# Side-chain edits in a minibinder against a YCII-related domain-containing protein

Target, a YCII-related domain-containing protein or one domain of it: MEFLCYHRDRSASMPLRQALLEAHWAYMDGFAKELIARGPTFDAAGENCTGSVHIVDLPDAAAARAFAFDEPNYQAGVYRDVLLRRWRNTLGRTMWEFPGGREGGNRYLVLGLGEGEPVDLTPPSAPADRDDLIAYGPLLSDDGTTWVGTAALVRAPDAATAAAVLRTPERYADIEVHDWSFGGRPTT

Starting binder, 68 residues: MRKIRIIIEILAENIDPELVDALSDALREYAKRKGFKRFIVWMEYKKSSSGHVHVLNVEMIDSDEDSR

Co-folded model of the target and the binder:
Amino acid sequence: MEFLCYHRDRSASMPLRQALLEAHWAYMDGFAKELIARGPTFDAAGENCTGSVHIVDLPDAAAARAFAFDEPNYQAGVYRDVLLRRWRNTLGRTMWEFPGGREGGNRYLVLGLGEGEPVDLTPPSAPADRDDLIAYGPLLSDDGTTWVGTAALVRAPDAATAAAVLRTPERYADIEVHDWSFGGRPTT
Amino acid sequence: MRKIRIIIEILAENIDPELVDALSDALREYAKRKGFKRFIVWMEYKKSSSGHVHVLNVEMIDSDEDSR
Repeated sequence: MEFLCYHRDRSASMPLRQALLEAHWAYMDGFAKELIARGPTFDAAGENCTGSVHIVDLPDAAAARAFAFDEPNYQAGVYRDVLLRRWRNTLGRTMWEFPGGREGGNRYLVLGLGEGEPVDLTPPSAPADRDDLIAYGPLLSDDGTTWVGTAALVRAPDAATAAAVLRTPERYADIEVHDWSFGGRPTT
Repeated sequence: MRKIRIIIEILAENIDPELVDALSDALREYAKRKGFKRFIVWMEYKKSSSGHVHVLNVEMIDSDEDSR
């Protein structure tokens, strides 16, 4: 069962986040096989983290709550709130299998948020070989039967181009675009 | 075992992060002063008859079993 977990930072959380970086990485190392994507969001100036995105495959909703709320940054008070929602991996791959590479262009978290109406009876589809989609899929109701939004990680030249992956913006109650980057422990 | 659930509906098209910080900080301080073991906060988004609603959910839990 796949989940989007988007922890949002409290104001002035950067020093605490920096102090806890290894603890956060150690926690996430325990989920290395379950993670589909991960990385921080930033303000428009690129100066401060505004949140942490983790897309993760877990057994059930209880495991997803434990993942989100037992996390060291959360426990220490780094985050003001969490968006935790079921998600479906339309691309069938992880961010580490992204064909567009980790260099060049800008990257964004795109959220199309809404409640109630199915936007599409079939989940949004995209070819897995697209070099502009790092992650893409529907946000789902708790029982997984209703499409309540869309979440994507997108390589694009700007925020407006990134938002265009939603295709039918009028169907969403709200659209969020956040500067994003690949996260996780550096490989050596 | 004490459990408090607080639900705050915010009727705004755009959420100001400073507003959510102010709410979360005040409730977190209350939870600390009253000795709650867990403080859980998550955001939901919904559409209502009056427009778009952000829902801040807070749980304060006083169970020692949750400290493991």

The site on the target included a strand running through Arg80, Asp81, Val82 and Leu83, and a helical surface bearing Arg65, Ala66, Phe69, Asp70 and Tyr74. Other target strands supplied Arg8, Leu113, Ala173 and Asp174, while loops supplied Arg10, Ser11 and Glu115.

All structures and binding effects described here were computed, not measured. Each mutant was compared with the parent, meaning the best design up to that point.

## 1. p.Lys46Ile

This edit replaced a lysine in the binder's second strand with a branched hydrophobic residue. The parent had no reliable pose, so the lysine's contacts were unknown. The edit appeared to impair predicted binding and was dropped. The mutant could not be placed reliably either, leaving the result unexplained.

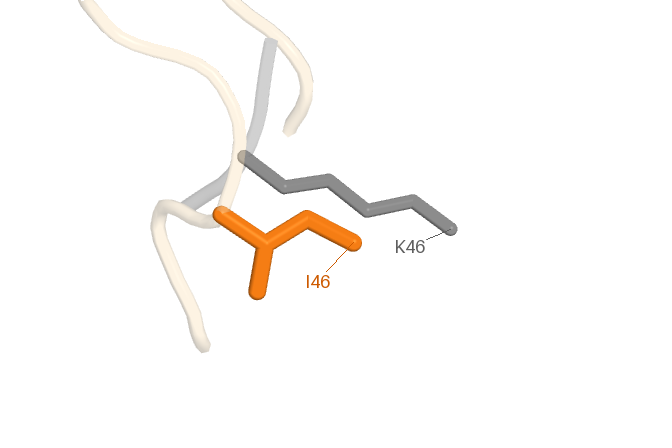
Close-up of p.Lys46Ile, with the old binder laid onto the new pose, the old side chain gray and the new orange; target residues, blue elsewhere, are too distant to appear. The close-ups each come from a single predicted structure, whose polar contacts are dashed; a bond that most other predictions lack is treated as absent in the text.

## 2. p.Ala12Lys

Binder Ala12, a loop residue with no assignable contacts, became lysine. In the predictions, this mutant far outperformed the parent and replaced it.

Lys12 hydrogen-bonded to the backbone of target Ala173 and rested against target Ala173 and Asp174. A long, positive side chain beside an acidic residue probably supplied an anchor that alanine could not.

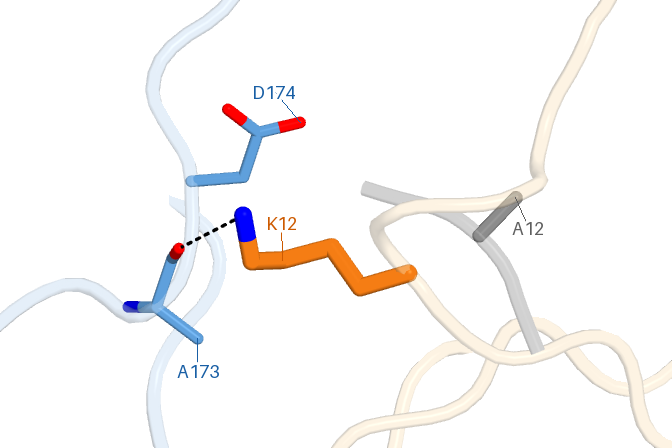
The p.Ala12Lys edit beside target Ala173 and Asp174.

## 3. p.Arg38Leu and p.His52Asn

In the parent, second-strand Arg38 formed a salt bridge with target Asp70, and third-strand His52 lay against target Glu115 and Ala173. After both edits, the binder was predicted to bind far more loosely, and neither was kept.

Leu38 found no lasting partner. Asn52 left target Glu115 but hydrogen-bonded to the backbone of target Ala173, while binder Lys12 traded its packing there for a salt bridge with target Asp174. Losing the Arg38 bridge was a plausible cause, although this pair could not separate the edits.

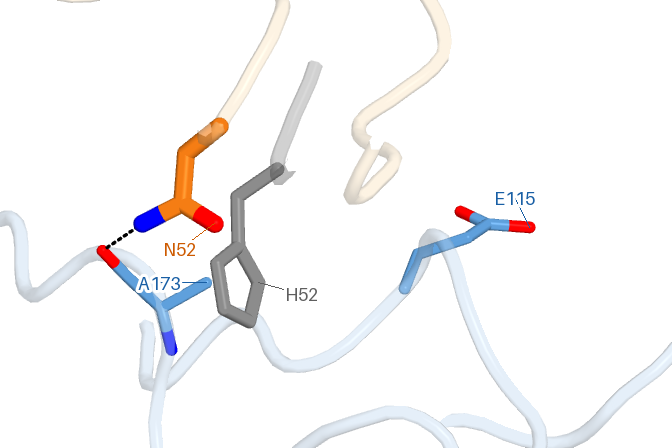
The p.His52Asn edit with target Glu115 and Ala173.

## 4. p.Val20Asn and p.His54Ser

Val20, in the binder's first helix, packed against target Arg80 and Asp81, whereas third-strand His54 only grazed target Glu176. Together, the edits appeared to impair modelled binding severely, and the parent was retained.

Asn20 made only marginal contact with target Arg80, Ser54 had no steady partner, and binder Val41 lost its packing against target Tyr74. A polar amide may have suited this packing position poorly, but neither edit was tested alone.

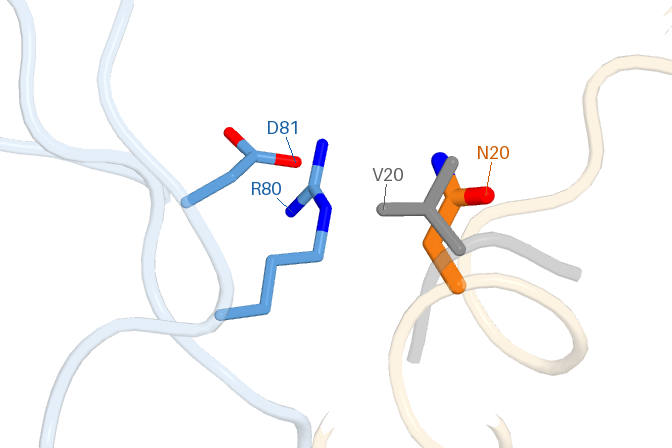
The p.Val20Asn edit near target Arg80 and Asp81.

## 5. p.Met43Arg and p.Lys47Ser

Both edits fell in the binder's second strand. Met43 lay against target Asp81 and paired backbone to backbone with target Val82, while Lys47 brushed target Glu115. The mutant ranked far below the parent in the computation and was discarded.

Arg43 kept methionine's contacts and added a salt bridge with target Asp81, but also approached the positive target Arg8. Ser47 made no persistent contact, and binder Ser24 and Val41 lost packing. Repulsion and disturbed packing may have outweighed the gains, though either edit could have been responsible.

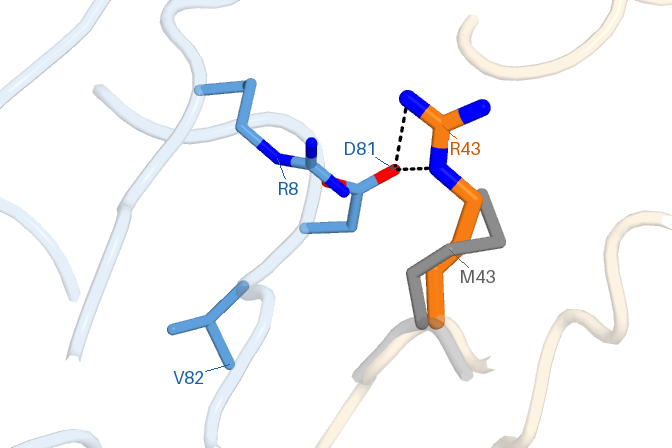
The p.Met43Arg edit among target Arg8, Asp81 and Val82.

## 6. p.Tyr45Phe

This edit removed the hydroxyl from binder Tyr45, a second-strand residue that hydrogen-bonded to target Arg8 and touched target Leu83 and Leu113. Afterwards, the binder was expected to bind more tightly, and it became the parent.

Phe45 packed against target Leu113 and Ala173, while binder Lys12 ceased packing against the latter. The purely nonpolar ring probably fitted this hydrophobic patch well enough to repay the lost hydrogen bond.

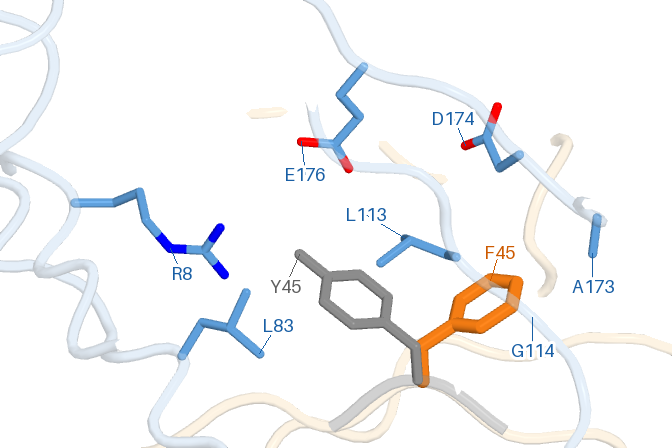
The p.Tyr45Phe edit with target residues including Arg8, Leu83, Leu113 and Ala173.

## 7. p.Arg38Val

Binder Arg38, the salt-bridge partner of target Asp70, became valine. The edit appeared to weaken predicted binding greatly and was rejected.

The bridge disappeared and the pose shifted. Val38 formed a backbone hydrogen bond to target Tyr74 in place of binder Phe39, and binder Ile40 left target Phe69. Together with the leucine mutant, this suggested that arginine's charge and reach helped position the strand.

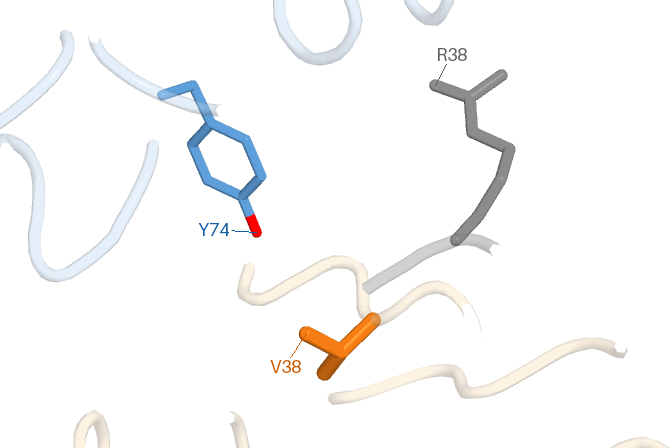
The p.Arg38Val edit beside target Tyr74, with the old binder superimposed on the new pose.

## 8. p.Asp21Glu and p.Asp66Val

Asp21, in the binder's first helix, touched target Arg10 and Ser11 and hydrogen-bonded to the serine's backbone. Binder Asp66, in a loop, had no steady partner. The double mutant outperformed the parent in the predictions, and both edits were carried forward.

Glu21 preserved those contacts, added a hydrogen bond to target Ser11 and reached target Arg80. Val66 settled against target Ala66, and binder Arg38 gained a hydrogen bond to the backbone of target Phe69. Glutamate's longer reach, valine's nonpolar surface or both may have helped.

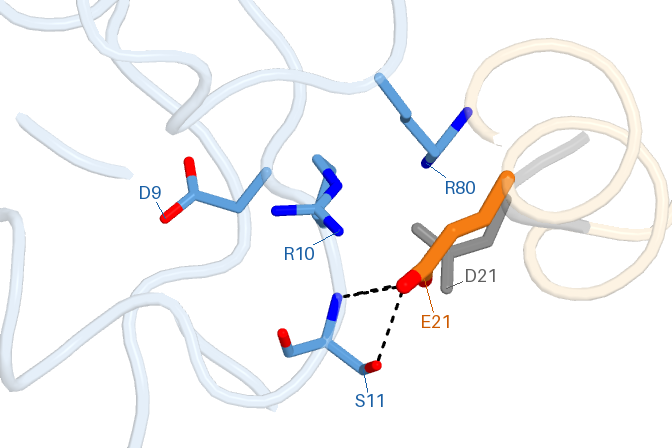
The p.Asp21Glu edit with target Asp9, Arg10, Ser11 and Arg80.

## 9. p.Ser24Trp

Ser24, in the binder's first helix, touched target Arg80 and hydrogen-bonded to its backbone. After the change to tryptophan, the binder was predicted to bind about as before, so serine stayed.

Trp24 spread across target Arg10, Gly77 and Arg80 and hydrogen-bonded to the backbone of target Tyr79. However, binder Arg28 lost its own bond to that backbone, and binder Val20 and Glu21 lost some packing. The gains and losses seemingly cancelled.

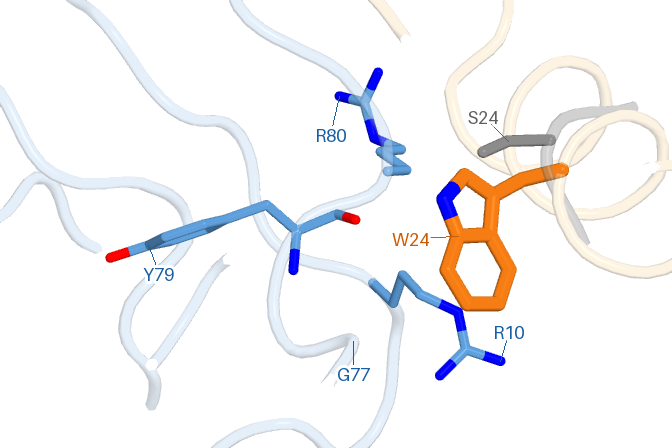
The p.Ser24Trp edit among target Arg10, Gly77, Tyr79 and Arg80.

## 10. p.Leu56Ser

Leu56, in the binder's third strand, scarcely reached target Asp81. Replacing it with serine appeared to impair computed binding sharply, and leucine was retained.

Ser56 had no stable target contact, and binder Arg28, Val41 and Lys47 all lost interactions. Leucine's own slight contact did not explain so large an effect; it may have supported the binder's fold behind the interface.

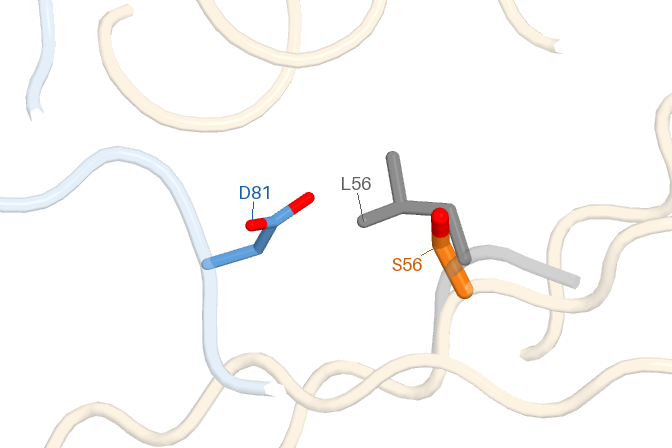
The p.Leu56Ser edit near target Asp81.

## 11. p.Ile40Val and p.Val66Ile

The binder's second-strand Ile40 rested on target Phe69, and its loop residue Val66 on target Ala66. With the first shortened and the second lengthened, the mutant roughly matched the parent in the predictions and was not adopted.

Val40 still touched target Phe69, while Ile66 now met target Arg65 and Phe69. These conservative edits probably preserved comparable hydrophobic packing.

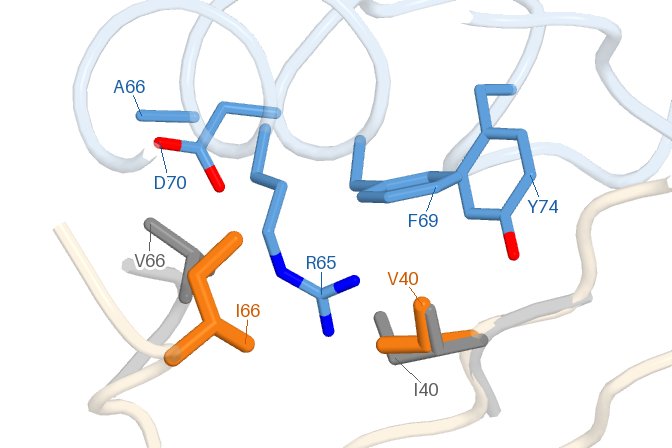
The p.Val66Ile and p.Ile40Val edits with target Arg65, Ala66, Phe69, Asp70 and Tyr74.

## 12. p.Val41Glu

Val41, in the binder's second strand, packed against target Tyr74 and Asp81. Its backbone hydrogen-bonded to that tyrosine and to the backbone of target Val82. After the change to glutamate, the binder was expected to bind much more loosely, and the edit was dropped.

Glu41 kept the other contacts but lost the pairing with target Val82, and binder Arg28 and Arg38 also lost hydrogen bonds. Placing a carboxylate against the acidic target Asp81 probably pushed the strands apart locally.

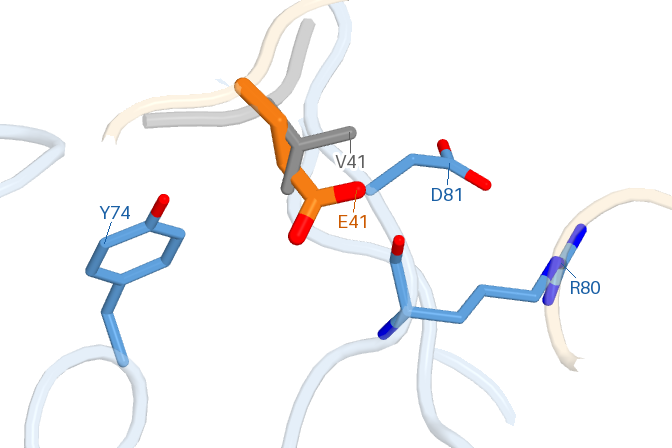
The p.Val41Glu edit beside target Tyr74, Arg80 and Asp81.

## 13. p.Ile40Phe

Binder Ile40, which lay against target Phe69, became aromatic. The edit appeared to have little effect on predicted binding, and the parent stood.

Phe40 kept the same partner, and binder Trp42 gained packing against target Phe69 and Val82. The position seemed to accept nonpolar side chains of different sizes without rewarding bulk.

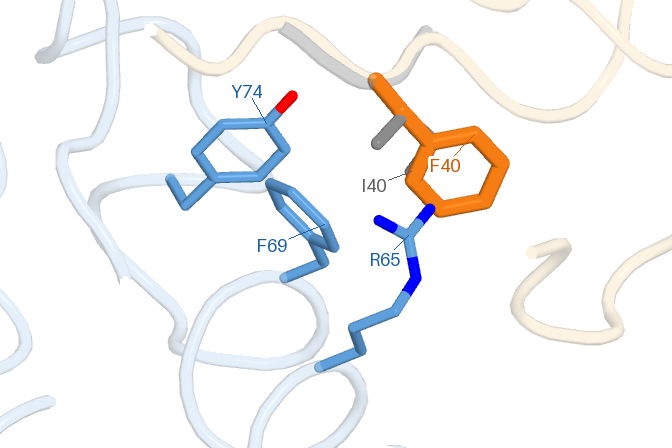
The p.Ile40Phe edit with target Arg65, Phe69 and Tyr74.

## 14. p.Ile40Thr and p.His52Glu

In the parent, Ile40 touched target Phe69, while His52 hydrogen-bonded to target Glu115 and packed against it and target Ala173. The mutant underperformed the parent in the computation and was set aside.

Thr40 still met target Phe69, but Glu52 lost target Glu115 and only skimmed target Ala173. Repulsion between the glutamates was one possible cause, and a polar threonine against an aromatic ring was another.

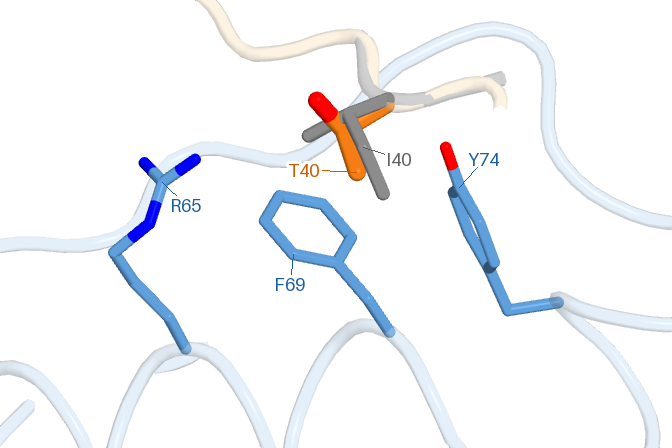
The p.Ile40Thr edit with target Arg65, Phe69 and Tyr74.

## 15. p.Val41Ala

This edit trimmed binder Val41, whose side chain touched target Tyr74 and Asp81. Afterwards, the binder was predicted to bind much as before, and valine was kept.

Ala41 gave up that packing but preserved the backbone hydrogen bonds to target Tyr74 and Val82. The contrast with glutamate suggested that backbone pairing mattered more here than side-chain packing.

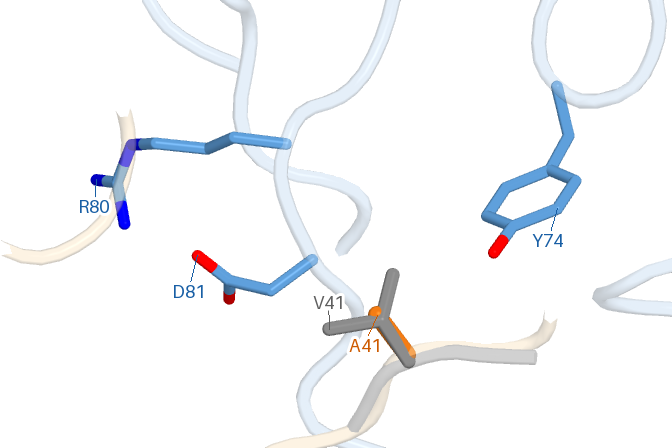
The p.Val41Ala edit beside target Tyr74, Arg80 and Asp81.

## 16. p.His52Asn

Binder His52, which contacted target Glu115 and Ala173, became asparagine with no accompanying edit. This appeared to leave modelled binding about the same, so histidine stayed.

Asn52 touched only target Ala173, and binder Lys47 lost its salt bridge with target Glu115, suggesting that contacts with this glutamate were dispensable. Although the parents differed, the result also pointed to p.Arg38Leu as the likelier cause of the decline in mutant 3.

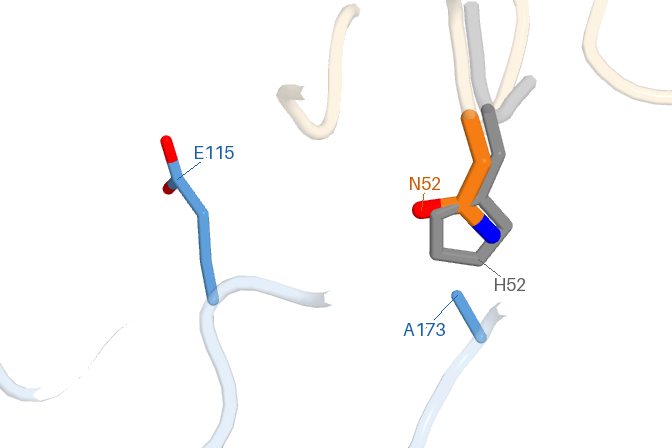
The p.His52Asn edit near target Glu115 and Ala173.

## The best design

The best design carried p.Ala12Lys, p.Asp21Glu, p.Tyr45Phe and p.Asp66Val. It ranked far above the start and had a confidently predicted interface.

Final sequence: MRKIRIIIEILKENIDPELVEALSDALREYAKRKGFKRFIVWMEFKKSSSGHVHVLNVEMIDSDEVSR

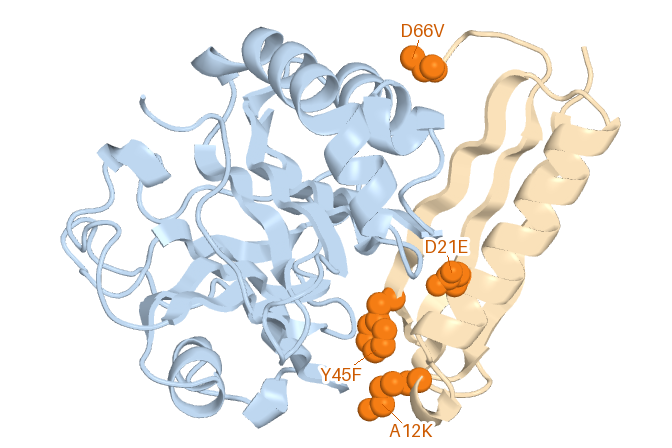
The whole final complex, with the target pale blue, the binder pale orange and side chains that differ from the start as orange spheres.

## What this target wants from a binder

The predictions favored a binder strand paired with target Val82 through the backbones of positions 41 and 43. Along that strand, they preferred arginine at 38 facing target Asp70, and phenylalanine at 45 against target Leu113 and Ala173. They accepted valine, isoleucine or phenylalanine at 40, and valine or alanine at 41.

Elsewhere in the binder, they favored lysine at 12 beside target Ala173 and Asp174, and leucine at 56, probably for structural support. Paired edits gave less certain backing to valine at 20, glutamate at 21 and a nonpolar residue at 66. Position 52 tolerated histidine or asparagine.

The clearest predicted liabilities were a short hydrophobic residue at 38, glutamate at 41 and serine at 56. Arginine at 43 and glutamate at 52 were also suspect, since each faced a like charge on the target, but neither was tested alone. Extra bulk at 24 or 40 brought no predicted benefit.